# Designing a minibinder for an Emiliania huxleyi LYR protein

The target is the Complex 1 LYR protein domain-containing protein from Emiliania huxleyi, or possibly one domain of it.

Target sequence: MSAPPLTLYKQLMREAKRFQNYNFREYAIRHVRDDFRRNAGLQGESAARELEHGRLELEKLRRMATGKHAMED

Starting binder, 87 residues: MEKEAKKVLRKFLKRIEKSEAAKSDKIIKFYRRNIKAILETKDKEEFIQGLEFLLFMAETEIKKSGRSEEAKEILRALAKILEKYLS

Co-folded model of the target and the binder:
């Protein structure tokens, strides 16, 4: 499974695991897993929209997990 | 913004603590605990990270089925507050 959705899932999961706050980390991991499962059967335009949404979430998670990087000037 | 946001969040925390959802809904209990922790945060960057996380969660949990209308109203109200300070 090397399709773009699986690659995005792995990236999202990596960022979710970077949260040092246990509660934030556990929530983020579950959220990423649940979204991947829900979206696994999507095709066509629906799949493209969820992929774009997932890339935006990846950016959010990166900022939230690192804090300082999210405060870019 | 940090002082104002904390003041509003303290008022909102009192609303959560009075709600029946705070007694029975795991996500509302999670919010109660994490808002208390964020209010005690002294680092500006950590405080902002906490707010961003709470907003991310609220947007996510509002969409989920099976949640009581009281819990959804709490999450919507919190999302509105957080959007004001994060946008």
């Amino acid at each position: 499974m090397s399709a773009p959705p699986l690659t995005l899932y792995k990236q999202l999961m990596r960022e979710a695991k970077r949260f040092q706050n246990y509660n934030f980390r556990e929530y983020a991991i579950r959220h990423v897993r649940d979204d991947f499962r829900r979206n696994a059967g999507l095709q066509g335009e629906s799949a493209a929209r969820e992929l774009e949404h997932g890339r935006l979430e990846l950016e959010k998670l990166r900022r939230m997990a690192t804090g300082k990087h999210a405060m870019e000037d | 913004m940090e002082k104002e946001a904390k003041k509003v969040l303290r008022k909102f925390l009192k609303r959560i603590e009075k709600s029946e959802a705070a007694k029975s809904d795991k996500i509302i209990k999670f919010y109660r605990r994490n808002i208390k922790a964020i209010l005690e945060t002294k680092d500006k960057e950590e405080f902002i990270q906490g707010l961003e996380f709470l907003l991310f969660m609220a947007e996510t949990e509002i969409k989920k089925s099976g949640r009581s209308e009281e819990a959804k109203e709490i999450l919507r109200a919190l999302a509105k507050i957080l959007e004001k300070y994060l946008s």

The site on the target is mostly helical. F19, F24, Y27, A28, L61 and M64 offer aromatic and nonpolar surface, while N21, N23, R30, H31, H53, E57 and K60 offer polar or charged groups.

All structures and binding effects described here come from a structure prediction model, not from laboratory measurement. Each design mutates the parent, meaning the best binder so far, and is compared with it.

## 1. E45D, Q49L, M57E and E61R

Q: What do these mutations in binder helix 4 do?

A: Predicted affinity decreases, so the start remains the parent. Neither binder is placed reliably on the target, so contacts cannot explain the loss.

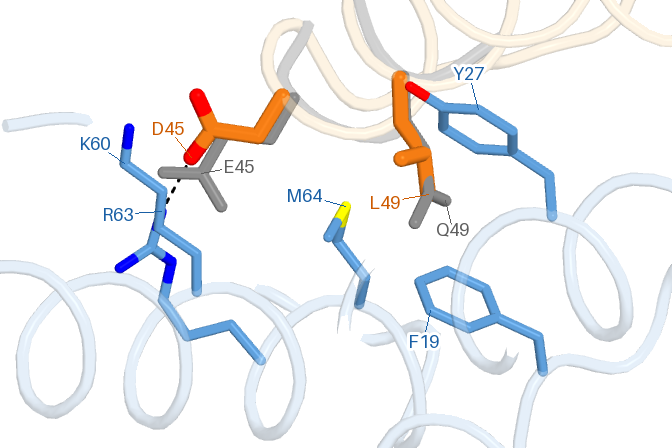
Q49L and E45D near target F19, Y27 and M64, with the old binder laid onto the new pose, old side chains gray, new ones orange and target residues blue. Each close-up shows one of several predicted models, with close polar atoms joined by dashes; the text goes by what most predictions agree on, which may be fewer bonds.

## 2. F30M, E45M and K64Q

Q: How does the binder fare with F30M in helix 3, E45M in helix 4 and K64Q in a loop?

A: It is inferior by the score and is dropped. It gives up a ring and two charges, but its placement is too uncertain to show which matters.

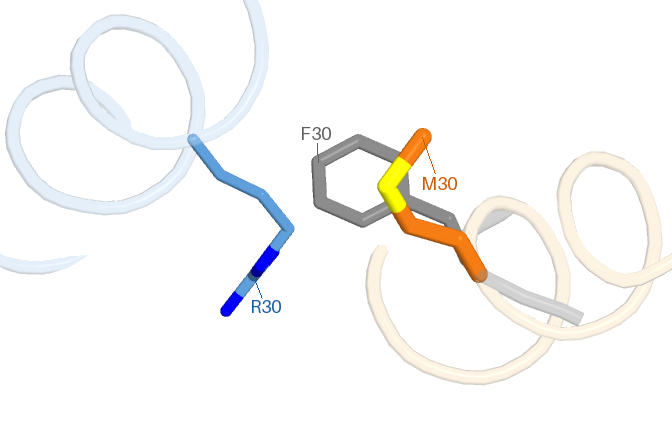
F30M near target R30, with the old binder laid onto the new pose.

## 3. F30W, I38L, Q49M and F56P

Q: What if F30W and I38L in helix 3 accompany Q49M and F56P in helix 4?

A: The set is predicted to be harmful and is discarded. Proline may disturb helix 4, though there is no dependable pose and no mutation is isolated.

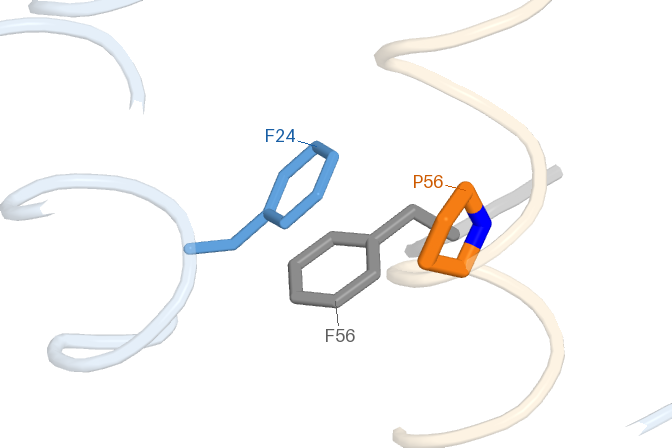
F56P near target F24, with the old binder superimposed on the new pose.

## 4. E45Q and M57E

Q: Does moving a negative charge along helix 4, through E45Q and M57E, matter?

A: Predicted binding is reduced, and the parent stays. The docking is again too uncertain to supply a reason.

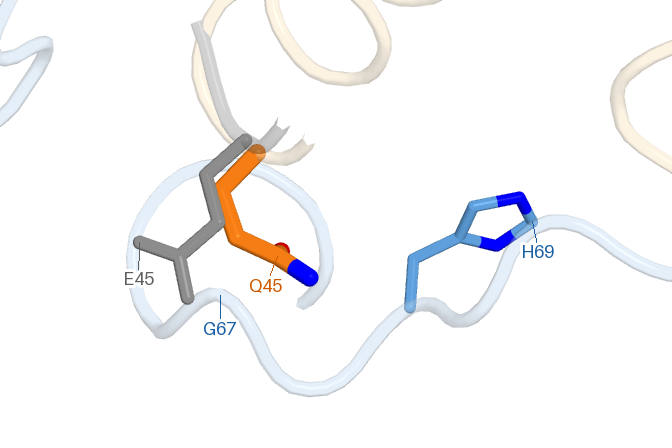
E45Q near target G67 and H69, with the old binder overlaid on the new pose.

## 5. F30N, N34F, F56L and E61M

Q: What follows from F30N and N34F in helix 3, with F56L and E61M in helix 4?

A: Predicted binding is essentially unchanged, and the design is not kept, although a defined pose now appears. Binder N30 hydrogen-bonds to target R30, and binder F34 rests on target F24 and Y27. Binder L56 meets target E57, K60 and M64, while binder M61 meets target H31. Plausible contacts alone do not guarantee a gain.

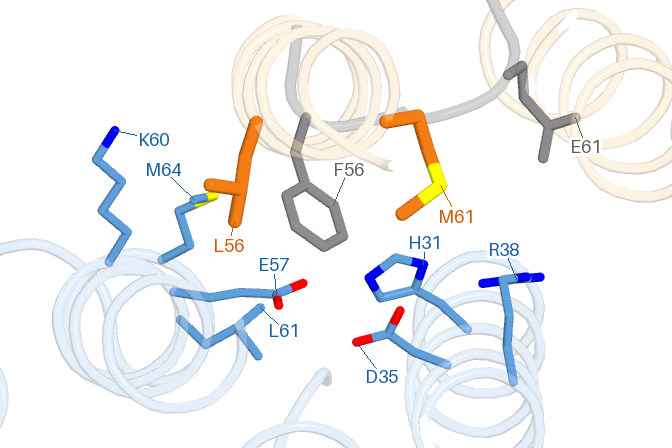
F56L and E61M with target H31, E57, K60 and M64.

## 6. F56W

Q: What happens with F56W alone, in helix 4?

A: Predicted affinity increases greatly, and this design becomes the parent. Where the start has no settled pose, binder W56 now nestles against target Y27, A28, H31, E57, L61 and M64, and hydrogen-bonds to that glutamate. Tryptophan probably suits this spot because its broad ring spans the helical surface and carries an NH donor that phenylalanine and leucine lack.

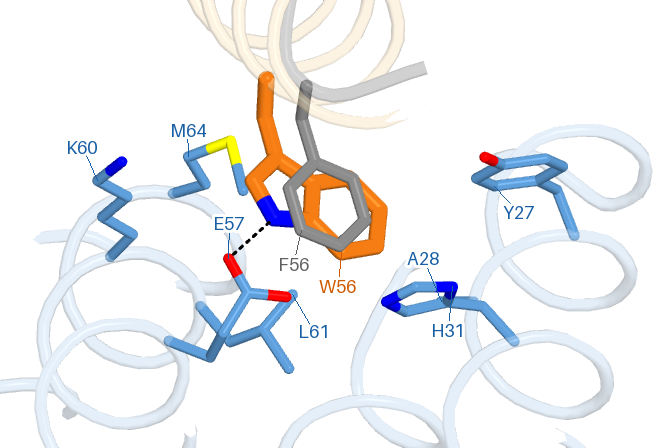
F56W among target Y27, A28, H31, E57, L61 and M64.

## 7. R33K

Q: Does R33K in helix 3 make a difference?

A: It is predicted to be harmless but brings no gain, so the parent keeps R33. Both side chains are positive, and both merely graze target N23.

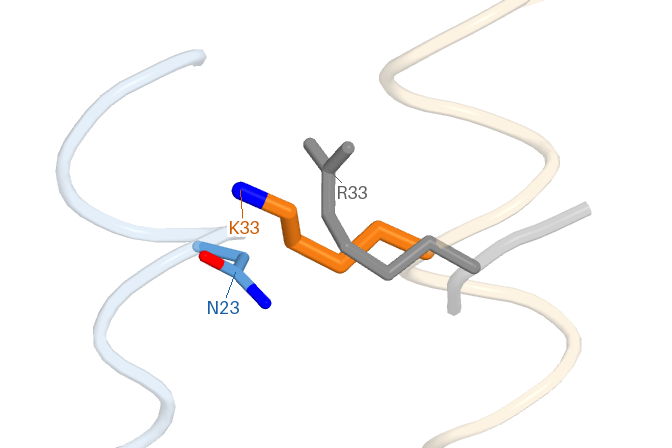
R33K beside target N23.

## 8. E52Q, F53Y and E61Q

Q: How do E52Q, F53Y and E61Q in helix 4 affect the design?

A: It is far less likely to bind, by the model, and is set aside. In the parent, E52 lies against target M64, F53 against target F19, F24 and Y27, and E61 hydrogen-bonds to target Y27. The mutant has no reliable pose. A new hydroxyl may fit poorly among those rings, but two charges also vanish, so the cause is unresolved.

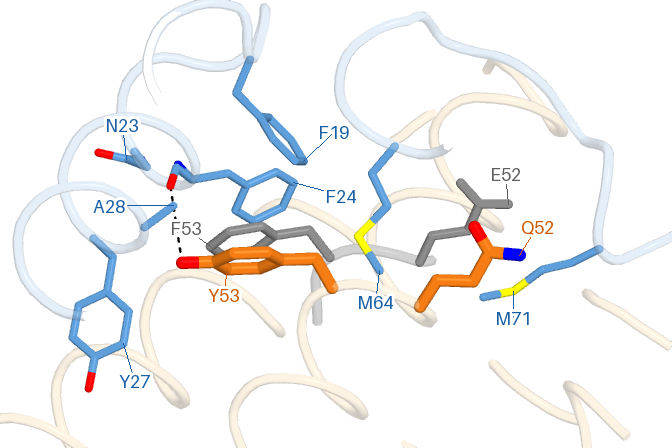
F53Y and E52Q with target F19, F24, Y27 and M64.

## 9. W56M and E61L

Q: What about W56M and E61L, both in helix 4?

A: Predicted affinity decreases sharply, and the parent stays. The pose that W56 and E61 take part in gives way to an uncertain one. Neither new side chain can reproduce the hydrogen bonds to target E57 and Y27. Design 6 suggests that losing tryptophan matters, though E61L may contribute.

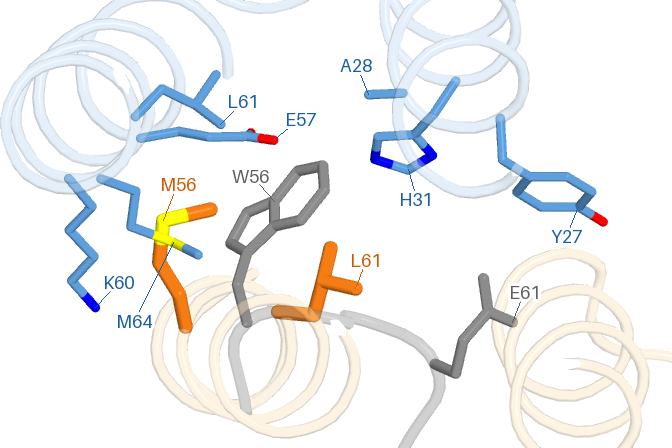
W56M and E61L with target Y27, H31, E57 and M64.

## 10. E61Q

Q: What does E61Q do on its own?

A: Predicted binding is reduced, so the parent retains E61. Binder Q61 still hydrogen-bonds to target Y27 but no longer packs against it. The charged carboxylate may be the better partner for the tyrosine hydroxyl. The loss is smaller than in design 8, suggesting that E52Q, F53Y or both add harm there.

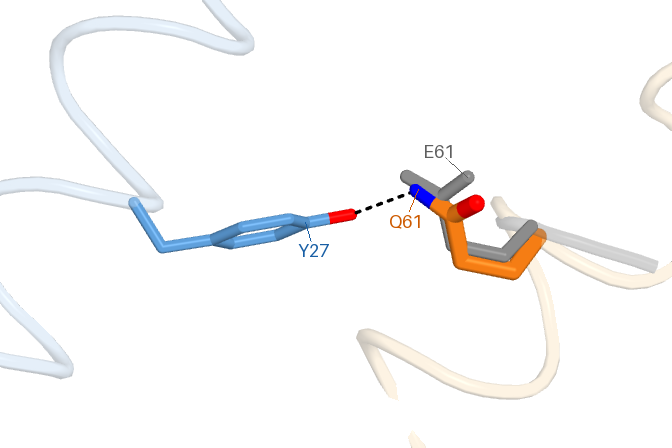
E61Q beside target Y27.

## 11. F30Q and M57F

Q: How does F30Q in helix 3 work with M57F in helix 4?

A: The pair is inferior by the score and is not kept. Binder F30 covers target N23 and Y27, whereas Q30 only brushes Y27. Binder residue 57 contacts target Y27 either way, and binder I38 gains packing against target F24. Lost contact at position 30 or a stiffer side chain at 57 could be responsible.

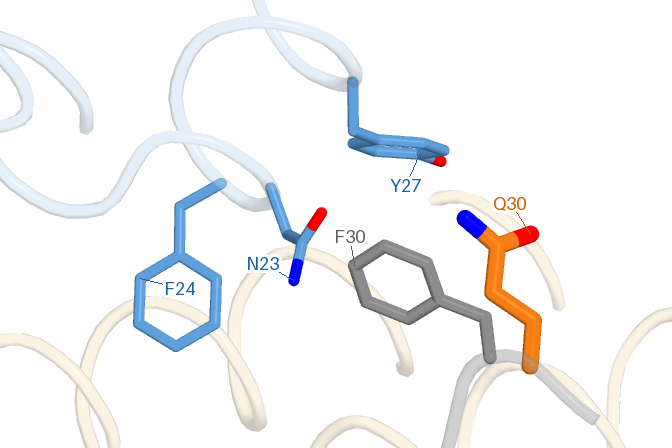
F30Q with target N23, F24 and Y27.

## 12. V8D, I38V, R76E and L78A

Q: What comes of V8D in helix 1, I38V in helix 3, and R76E and L78A in helix 5?

A: Predicted binding is improved, and all four carry forward. Binder residue 38 skims target F24 before and after, and the other positions make no lasting target contact. Elsewhere, binder K63 gains a hydrogen bond to target H53. The mutated residues' contacts do not explain the gain, which may be indirect.

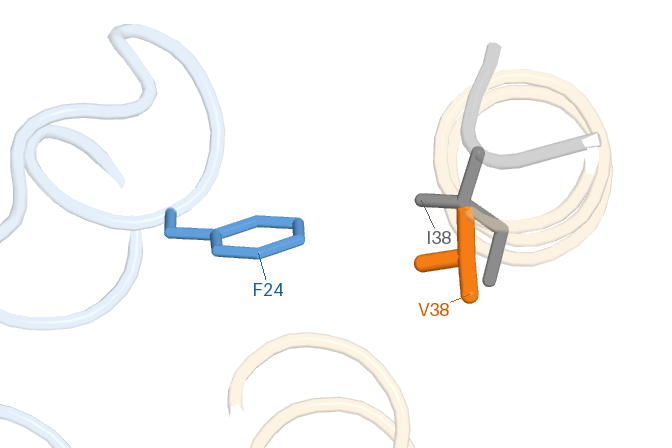
I38V beside target F24.

## 13. Q49N

Q: What does shortening a helix 4 side chain through Q49N do?

A: Predicted binding is about unchanged, and the parent stays. Binder Q49 leans on target M64 and hydrogen-bonds to its backbone, while N49 makes only glancing contact with target R63, M64 and G67. That hydrogen bond appears dispensable here.

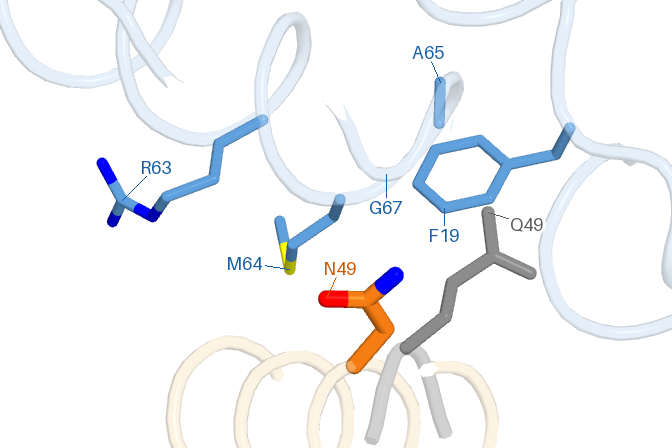
Q49N with target R63, M64 and G67.

## 14. F30Q and Q49N

Q: What happens when F30Q and Q49N come together?

A: Predicted affinity increases, and both enter the parent. Binder Q30 gives up phenylalanine's packing with target N23, keeps that with Y27 and adds a hydrogen bond to target R30. Binder N49 rests on target M64 without the backbone bond, and binder V38 settles against target F24. The salt bridge from binder E59 to target K60 is lost, as is the bond from binder K63 to target H53.

Since Q49N alone is neutral, F30Q appears to help in this setting, perhaps because its amide reaches the target arginine. It makes no such bond in design 11.

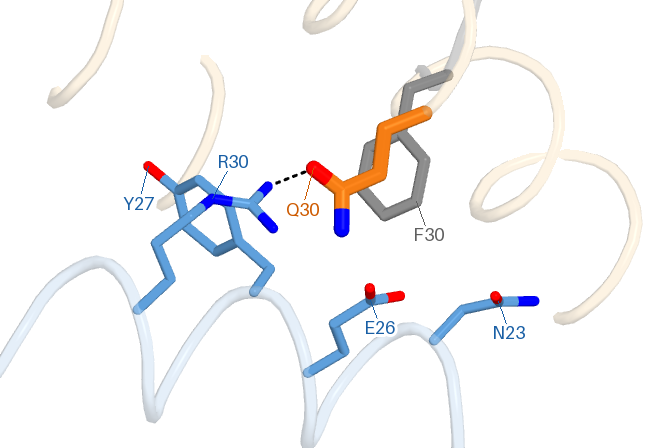
F30Q with target N23, E26, Y27 and R30.

## 15. R33K, A37D and T41M

Q: What do R33K and A37D in helix 3 do alongside T41M in the adjoining loop?

A: The design is more likely to bind, by the model, and becomes the parent. Binder A37 hardly reaches target N21, but D37 hydrogen-bonds to target N21 and N23, whose amides can donate to a carboxylate. Binder M41 lays its longer, nonpolar chain against target F24, where T41 has no stable contact. Either or both may explain the gain. R33K seems less likely to, since it still only grazes target N23 and is neutral in design 7.

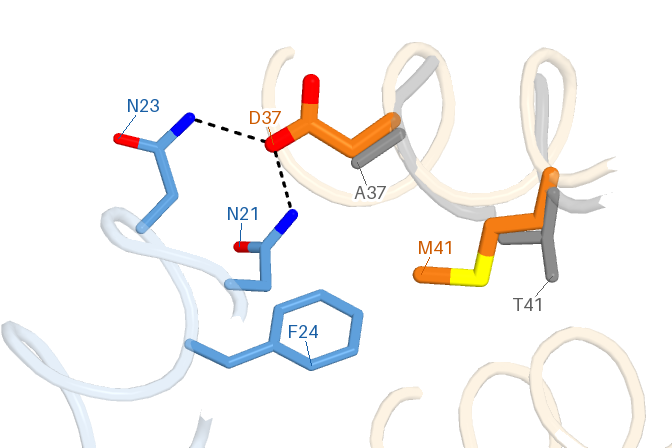
A37D and T41M with target N21, N23 and F24.

## 16. I27E and Y31L

Q: What is the effect of I27E and Y31L in helix 3?

A: The pair is predicted to be helpful, and both are kept. Binder I27 only skims target Y27, whereas E27 presses against it and forms a salt bridge with target R30. Binder residue 31 has no persistent target contact in either form. Binder K33 now packs against target N23, and binder K26 against target R30 despite their like charges. The salt bridge is a plausible cause, though Y31L is not tested separately.

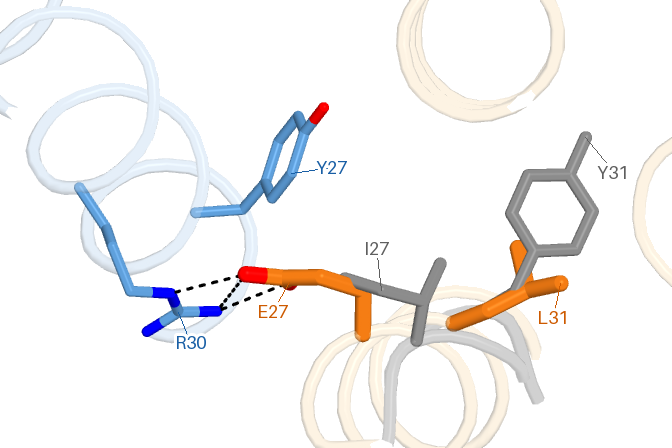
I27E and Y31L with target Y27 and R30.

## What this target wants from a binder

Design 16 is the best overall, far superior to the start by the score, with a confidently predicted interface. It carries V8D, I27E, F30Q, Y31L, R33K, A37D, I38V, T41M, Q49N, F56W, R76E and L78A.

Its sequence: MEKEAKKDLRKFLKRIEKSEAAKSDKEIKQLRKNIKDVLEMKDKEEFINGLEFLLWMAETEIKKSGRSEEAKEILEAAAKILEKYLS

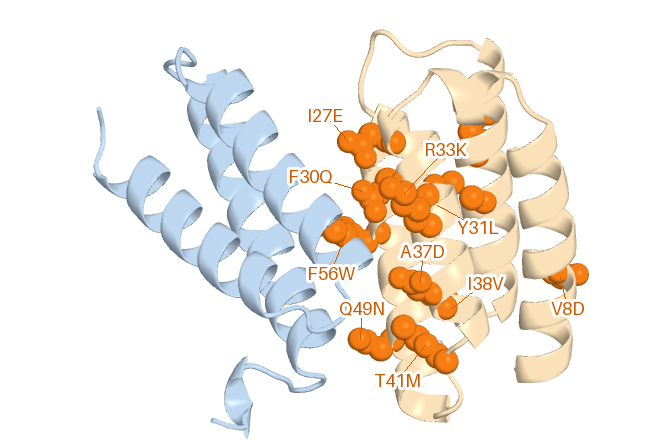
The whole final complex, with the target pale blue, the binder pale orange and side chains that differ from the start as orange spheres.

The predictions favor an interface built on binder helices 3 and 4. The clearest preference is tryptophan at binder position 56, filling the space among target Y27, H31, L61 and M64 and bonding to target E57. Glutamate is preferred over glutamine at binder position 61, facing target Y27. Binder F53 supplies a nonpolar ring for target F19, F24 and Y27, and binder M57 adds packing on that tyrosine.

Along helix 3, the predictions favor polar partners: binder E27 and Q30 for target R30, and binder D37 for target N21 and N23. Nonpolar binder V38 and M41 cover target F24. These preferences come from combined mutations, so each is less certain.

The predictions argue against replacing binder W56 or neutralizing binder E61. They also disfavor the combinations containing F53Y, F56P, M57E or M57F, although none of those mutations is tested alone.